# Fitting a minibinder to uracil phosphoribosyltransferase

A surface that mixes greasy side chains with charges and exposed backbone poses an awkward chemical problem. A binder must cover the hydrophobic parts while giving any buried polar group a partner to replace its water. The site here, on bacterial uracil phosphoribosyltransferase, is such a surface, and the binder is a helical protein of 71 residues.

Target sequence: MALEIIDHPLLRHKLNLVRDKHTPSERLRSLLEEITLMAMPFILSELPLKTERVETPMGVGSFEFVEEDRFVFVCILRAGLPMLSGALRALPKARAGFLAIKRDEHTLTPEIFYRRLPPLENRHVVVLDPMLATGGTLDLALKETKSMKPKRLLVFNLVASPQGLQRVMSAHPEVDFFLLSLDEGLSPAGYIVPGVGDIGDRLFTEGL

Starting binder: DIMEYLKEEFEKNGIDPEEVLKYAKEYAKKKKGSITEQADAIFKKVAKGPHFNKKQIIKIKIMLKLVLVSQ

Here is the predicted structure of the unmutated complex.
């Protein structure tokens, strides 16, 4: 189990642009992509490497490369989608998986209503969602992905509530958690405070 | 267990986890101030040792917030 706070002033700057209610949707999408790309070196600090021979303009040499195909990025729809774009820019040969989770209106519990995952066995799996609020969505996503026997399971969130983080860390002691900010708490409606608002709507549907 | 993880991390930073738990319980009963304010106050009480750099302070305060919400 590990908890890492990515505290770099450039990432803090971009997160605070995401917090700004006046930041328009098109910029928010690019910011989430940029943040996720820039966070990859911190999240992926222990990478599987391989040595390959390369024909350079100045001759043949041997150089280290990341074993990119050992990685799967799992996107929590819809808000995780721009983050997936950023992650795949870092590791273009990685595979992607998708989960959409909503609260079942009868049981009031989270339920997967769309699932498209590649094989996860023996892969390094990174779950991407900008917000860790109550922890219910992430808890179900971690149960689903863990059942597929990944070699490692990591999570990247931009912002988390203390309550949601405590919940998922307690339930999933084998998971490594990475975030930019642990915020104050949750509003009565379950939004992170100060947070980033309803980031899914801000990214895709706000202003309609 | 998240509490065992946190205890080990406090010990690595020279902070007594039992002292942290004592103050966290006191603040949970009073329910005064934001979780950030409570973490700042506890940090001042338990971090009596040598210098902590900025990265260590950030992590210690986050761990204090996690203890606080566990109460």
């Amino acid at each position: 189990m590990a908890l890492e706070i990515i505290d770099h002033p450039l990432l803090r700057h971009k997160l605070n642009l995401v917090r700004d209610k006046h930041t328009p949707s098109e910029r928010l999408r690019s910011l989430l992509e940029e943040i996720t790309l820039m966070a990859m070196p911190f999240i992926l600090s222990e990478l599987p490497l391989k040595t390959e021979r390369v024909e350079t303009p100045m001759g043949v040499g041997s150089f280290e490369f990341v074993e990119e195909d050992r990685f799967v990025f799992v996107c929590i729809l819809r808000a995780g989608l721009p983050m997936l774009s950023g992650a795949l820019r870092a590791l273009p040969k990685a595979r992607a998986g998708f989960l959409a989770i909503k609260r079942d209106e009868h049981t009031l519990t989270p339920e997967i209503f769309y699932r498209r995952l590649p094989p996860l066995e023996n892969r390094h799996v990174v779950v991407l969602d900008p917000m860790l609020a109550t922890g219910g969505t992430l808890d179900l996503a971690l149960k689903e992905t863990k059942s597929m026997k990944p070699k490692r399971l990591l999570v990247f969130n931009l912002v988390a509530s203390p309550q949601g983080l405590q919940r998922v860390m307690s339930a999933h002691p084998e998971v490594d958690f990475f975030l930019l900010s642990l915020d104050e708490g949750l509003s009565p409606a379950g939004y992170i405070v100060p947070g980033v608002g309803d980031i899914g709507d801000r990214l895709f549907t706000e202003g309609l | 267990d998240i509490m065992e993880y946190l205890k080990e991390e406090f010990e690595k930073n020279g902070i007594d986890p039992e002292e942290v738990l004592k103050y966290a319980k006191e603040y949970a009963k009073k329910k005064k101030g934001s979780i950030t304010e409570q973490a700042d106050a506890i940090f001042k009480k338990v971090a009596k040792g040598p210098h902590f750099n900025k990265k260590q302070i950030i992590k210690i305060k986050i761990m204090l917030k996690l203890v606080l919400v566990s109460q």

All structures and binding effects here are model predictions, so experiments might tell a different story.

At the start, binder helix 1 lies against the target's N-terminus and M169, and helix 3 hydrogen-bonds to target E184. Helix 4 runs from target D7, past I5 and L182, to the helix bearing P162 and Q166. Every substitution is in the binder, and each mutant is built on and compared with the reference, the best design so far.

## Helix 4 and the start of helix 3

Problem: What does V69L do near the end of helix 4?

Solution: The mutant ranks worse. V69 rests against target P162, Q163 and Q166, but with leucine the model cannot place the binder reliably. The longer side chain may fit poorly, though there are no trustworthy contacts to check.

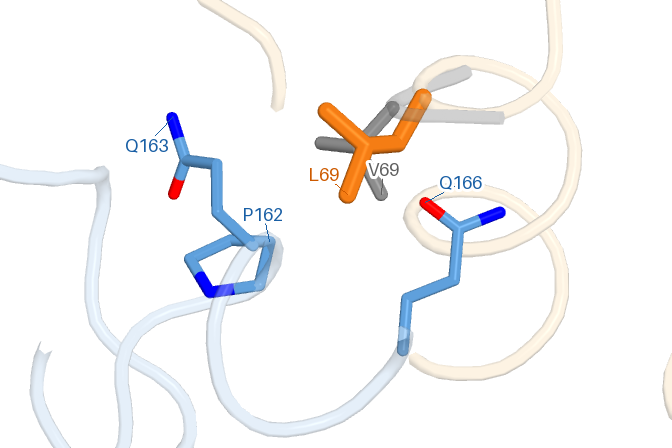
V69L beside target P162, Q163 and Q166, with the old side chain gray, the new one orange and target residues blue. Here and below, any dashes link polar atoms that lie close in one sampled model; the text goes by what most predictions agree on, which may be fewer bonds.

Problem: How does the middle of helix 4 take I58H+I62W?

Solution: Predicted binding is weaker. I58 lies against target I5 and D7, which histidine only grazes. W62 keeps the contacts with target I5 and L182 and adds L3, L179 and S181. The lost packing at 58 or the bulk at 62 could be responsible.

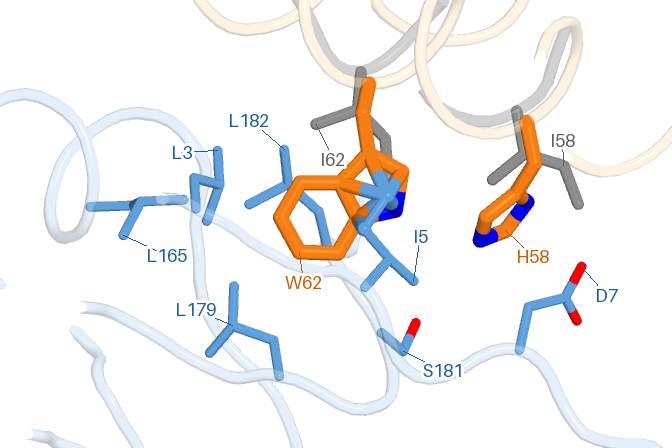
I58H+I62W with target L3, I5, D7, L179 and L182 among the residues drawn.

Problem: What follows from I35H+S70T?

Solution: The pair is predicted to be damaging. H35 keeps the backbone hydrogen bond to target E184 but loses isoleucine's packing against P162 and E184. T70 settles against target Q166, while binder L66 loses that contact. A polar ring may cover proline poorly, although its effect is not isolated.

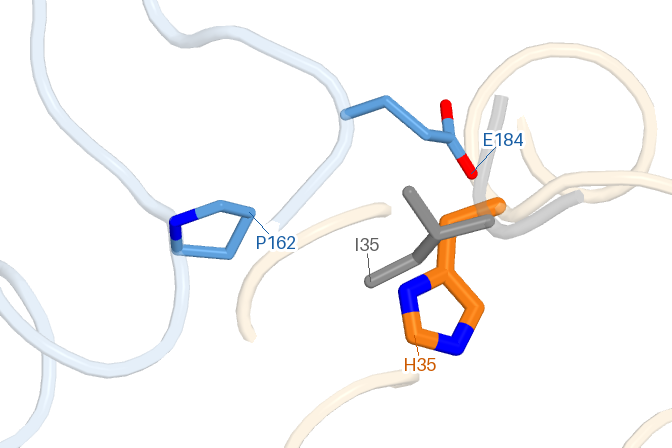
I35H with target P162 and E184.

Problem: How does I35L+K54R compare?

Solution: It ranks better and becomes the reference. L35 preserves isoleucine's contacts with target P162 and E184. R54, like the lysine, sits near the like-charged target R12, but it also lies against D7 and forms a salt bridge with it. That pairing is a plausible source of the gain, though leucine may contribute.

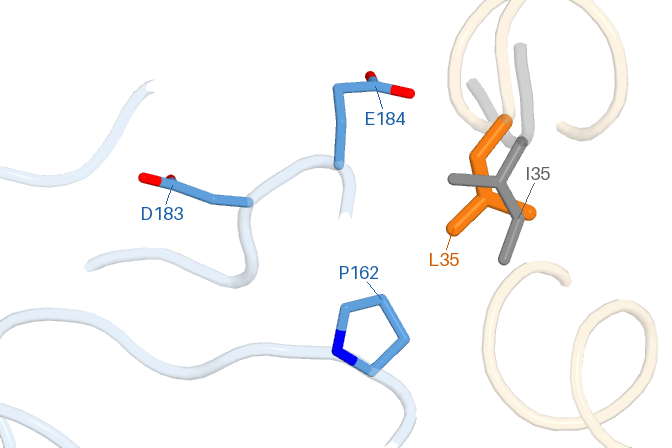
I35L with target P162, D183 and E184.

## Along helix 4

Problem: What is the effect of K55L+S70P?

Solution: By the model, this mutant is less likely to bind. K55 has no steady partner here, and leucine merely brushes target I5 and D7. P70, like serine, skims target Q166. Hydrogen bonds appear from binder S34 to target E184 and from the L66 backbone to Q166, but binder I2 leaves target S170 and I58 leaves I5. Proline may disturb the helix, or the positive charge may be missed beside an acidic surface.

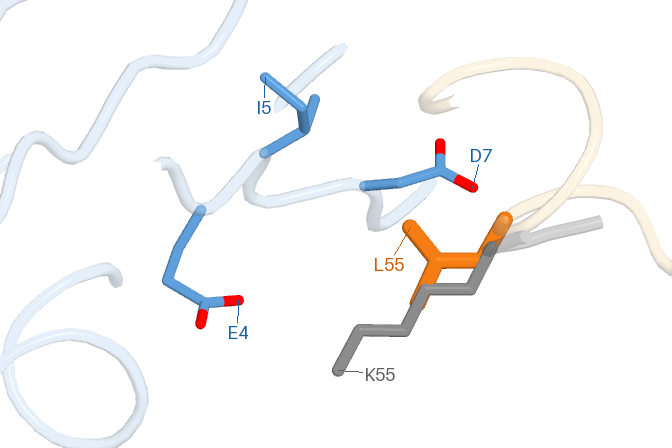
K55L near target E4, I5 and D7.

Problem: What happens with K61L?

Solution: It ranks far worse. K61 makes no lasting contact with the target, yet the mutant has no dependable docked structure. The contacts do not explain this; perhaps the lysine supports the binder's own fold.

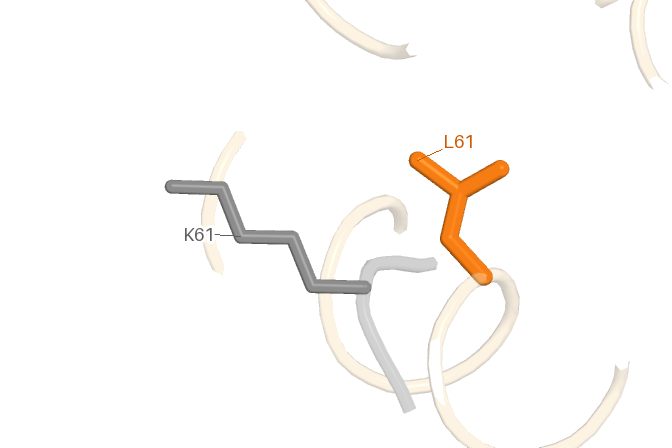
K61L laid onto the earlier design's pose, with no target residue close enough to draw.

Problem: How does V69W fare?

Solution: The mutant is predicted to bind more weakly. In this reference V69 contacts target P162, and tryptophan extends to Q163 and Q166. Binder K65 gains a hydrogen bond to the target L182 backbone, but I2 loses target S170 and L66 loses Q166. Together with V69L, this suggests that extra bulk at 69 unsettles the fit.

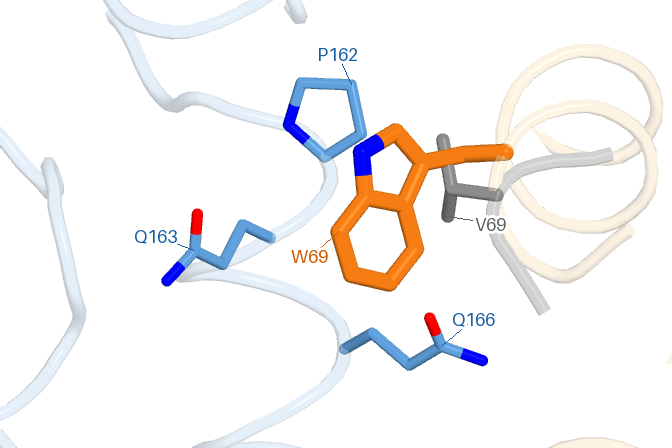
V69W against target P162, Q163 and Q166.

Problem: What does L66F do?

Solution: It is predicted to be severely damaging. L66 nestles among target P162, L165 and Q166, whereas with phenylalanine the model finds no convincing binding mode. A rigid ring probably cannot fit the space that leucine fills.

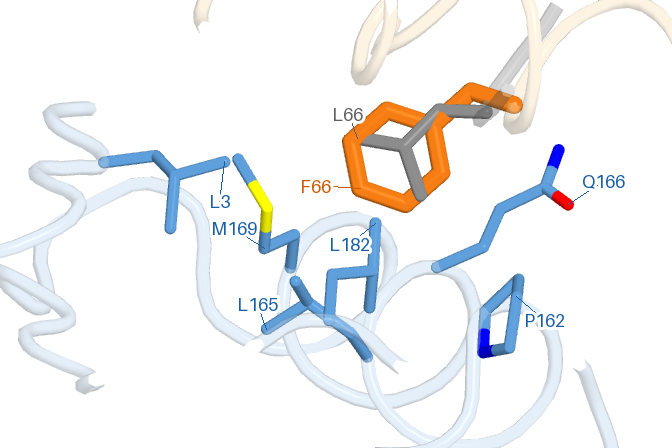
L66F among target L3, P162, L165, Q166, M169 and L182.

## Helix 1 and the loop before helix 3

Problem: What comes of I2K+R54K?

Solution: This mutant ranks worse. I2 covers target Q166, M169 and S170, while lysine only brushes Q166. K54 retains the salt bridge to target D7 but not the packing. Binder Y5 and S70 gain contacts with target S170 and Q166, respectively, yet Y5 and K59 lose their hydrogen bonds to the target L3 backbone. Uncovering the hydrophobic M169 is a likely cost, but either substitution could matter.

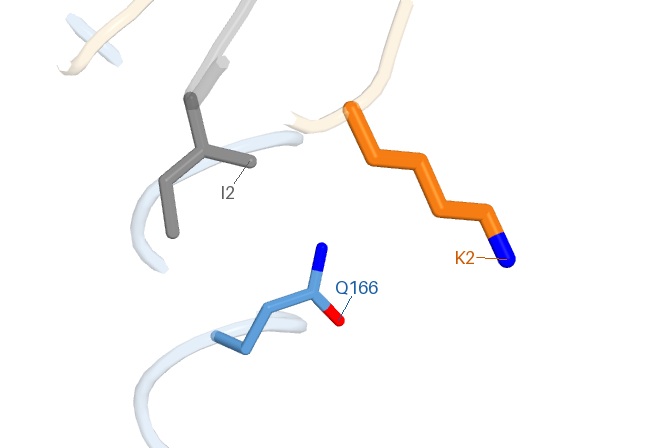
I2K near target Q166, with the old binder laid onto the new pose.

Problem: Does S34T change anything?

Solution: It is predicted to be tolerated, ranking about the same, and the reference stays. Both side chains make only glancing contact with target E184, so the added methyl seems to have little to do.

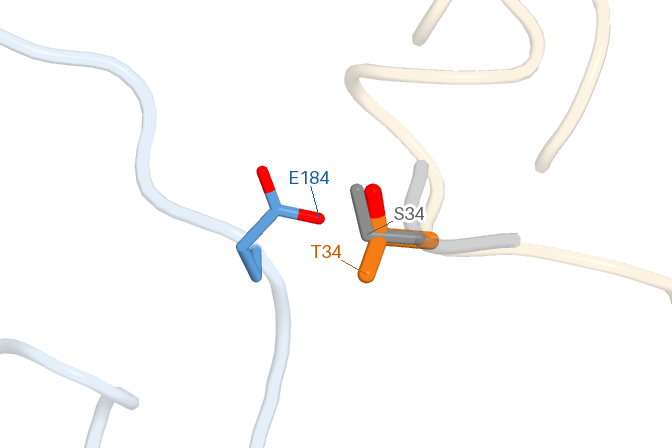
S34T beside target E184.

Problem: What about I2L?

Solution: Predicted binding is stronger, and I2L is carried forward. Leucine holds target Q166 and M169 but gives up S170. Binder S34 gains a hydrogen bond to target E184, while L66 loses P162. These exchanges offer no clear explanation. Leucine keeps M169 covered and generally suits helices better than isoleucine does, which may help.

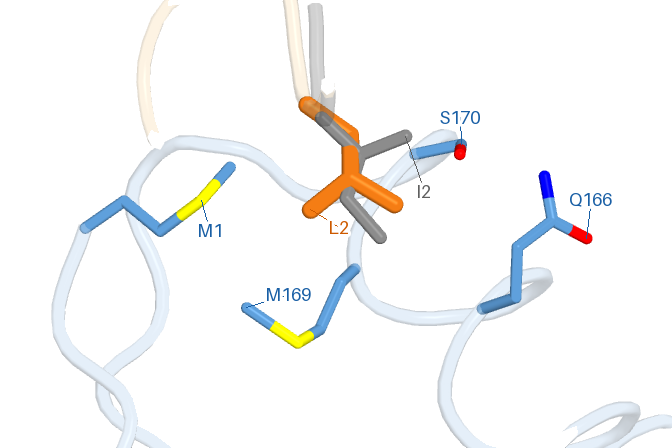
I2L with target M1, Q166, M169 and S170.

## The patch around target L182 and the periphery

Problem: How does the interface respond to I62A+K65M?

Solution: The mutant is predicted to bind far more tightly and becomes the reference. A62 still contacts target I5 and L182, and M65 takes lysine's place against L182. Binder L66 regains target P162 and V69 reaches Q163, although the S34 hydrogen bond disappears. Alanine may let helix 4 seat better, and methionine offers the leucine an uncharged neighbor. Neither can be credited alone.

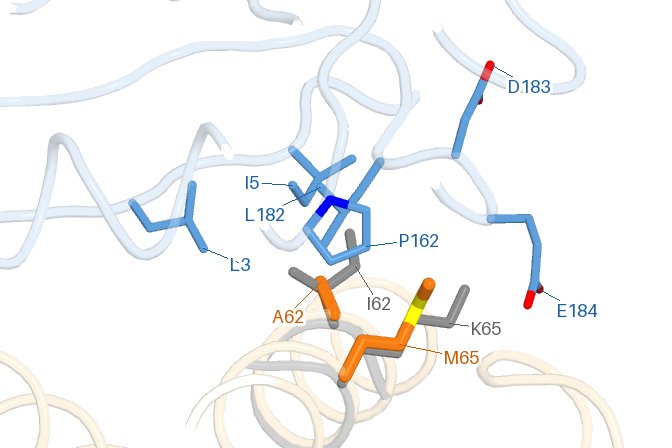
I62A+K65M with target L3, I5, P162, L182, D183 and E184.

Problem: What does K30S+V67L bring?

Solution: The ranking is essentially unchanged, and the pair is not kept. Neither position, in helix 2 or helix 4, engages the target consistently before or after, which fits the neutral result.

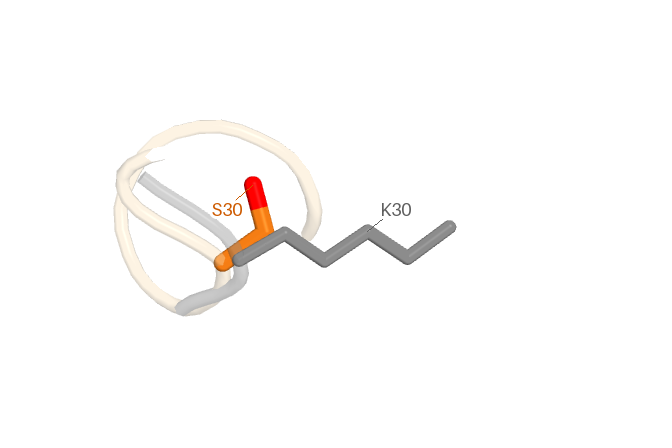
K30S, with no target residue near enough to show.

Problem: Where does S34A+A62F land?

Solution: It ranks worse. A34, like serine, hardly reaches target E184. F62 adds target L179 and S181 to the I5 and L182 contacts. Binder T36, K59 and L66 gain packing against target E184, I5 and L182, respectively, but I58 loses I5. As with tryptophan, a ring at 62 touches more of the target in a poorer design. Crowding is plausible, though both rings arrive with a second substitution.

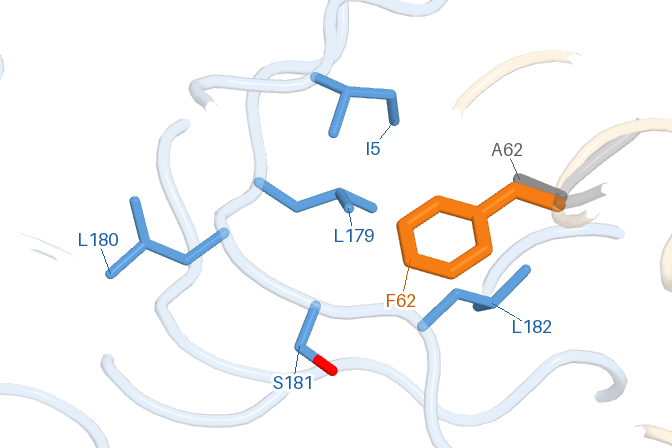
A62F with target I5, L179, L180, S181 and L182.

Problem: What is the result of D1S+V67L?

Solution: Predicted binding is about the same, so the reference stands. D1 skims target M1 and P173, serine skims only M1, and L67 again finds no regular partner. Little appears to depend on these substitutions.

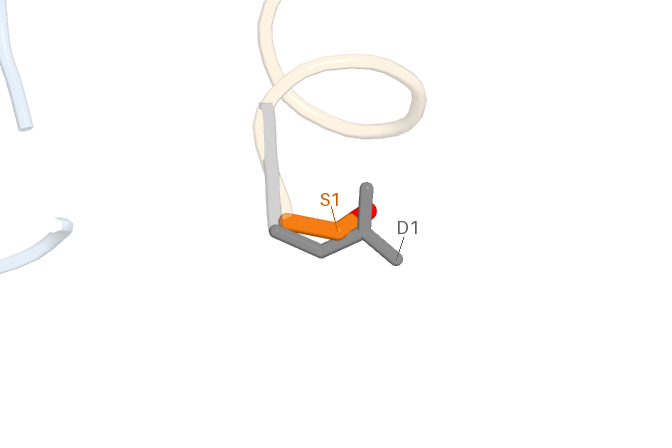
D1S, with no target residue within drawing range.

Problem: How does K55N+K59W turn out?

Solution: By the model, it is much less likely to bind. In this reference K55 forms a salt bridge with target E4, and K59 hydrogen-bonds to the target L3 backbone. Both links vanish: N55 only grazes target D7, and W59 leans on L3 and I5. Binder R54 also loses its packing against D7, and L66 loses target P162. The new hydrophobic contact apparently cannot repay these losses.

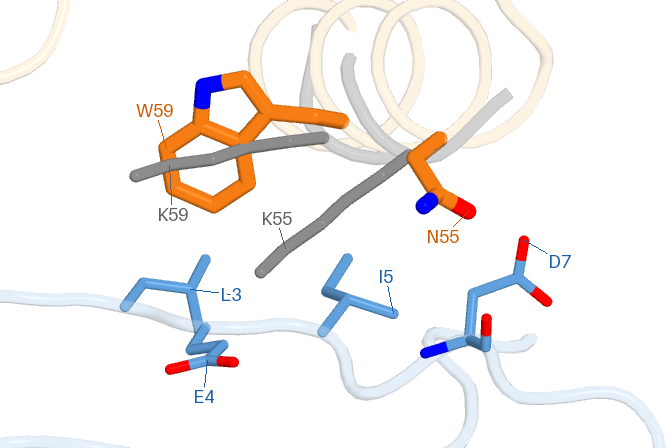
K55N+K59W beside target L3, E4, I5 and D7.

## The whole interface

The best design carries I2L+I35L+K54R+I62A+K65M. It ranks far better than the start, and the model is confident of its interface.

Final binder: DLMEYLKEEFEKNGIDPEEVLKYAKEYAKKKKGSLTEQADAIFKKVAKGPHFNRKQIIKIKAMLMLVLVSQ

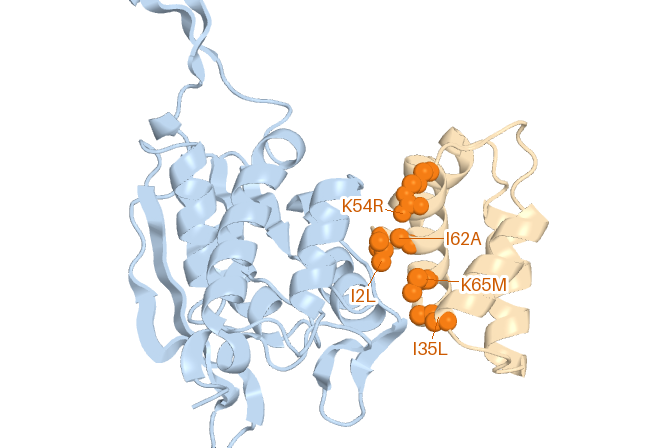
The final complex, with the target pale blue, the binder pale orange and side chains that differ from the start as orange spheres.

The predictions favor a compact, nonpolar face on binder helix 4: I58 against target I5, a small A62 with an uncharged M65 over L182, L66 among P162, L165 and Q166, and a short V69 beside P162 and Q163. They also favor leucine at binder position 2, covering target M169, and an aliphatic side chain at 35 against P162.

Around this core, the favored design has polar anchors. Binder R54 and K55 pair with target D7 and E4, Y5 and K59 hydrogen-bond to the target L3 backbone, and T36 and the L35 backbone hold target E184. Binder positions 1, 30, 34 and 67 appear to have some freedom.

The predictions argue against enlarging 66 or 69 and against swapping K61 for leucine. Less certainly, since these changes come in pairs, they disfavor aromatics at 62, lysine at 2, histidine at 35 or 58, proline at 70, and removing the lysines at 55 and 59. On this surface, the model tends to prefer a snug fit with paired charges over larger side chains that touch more of the target.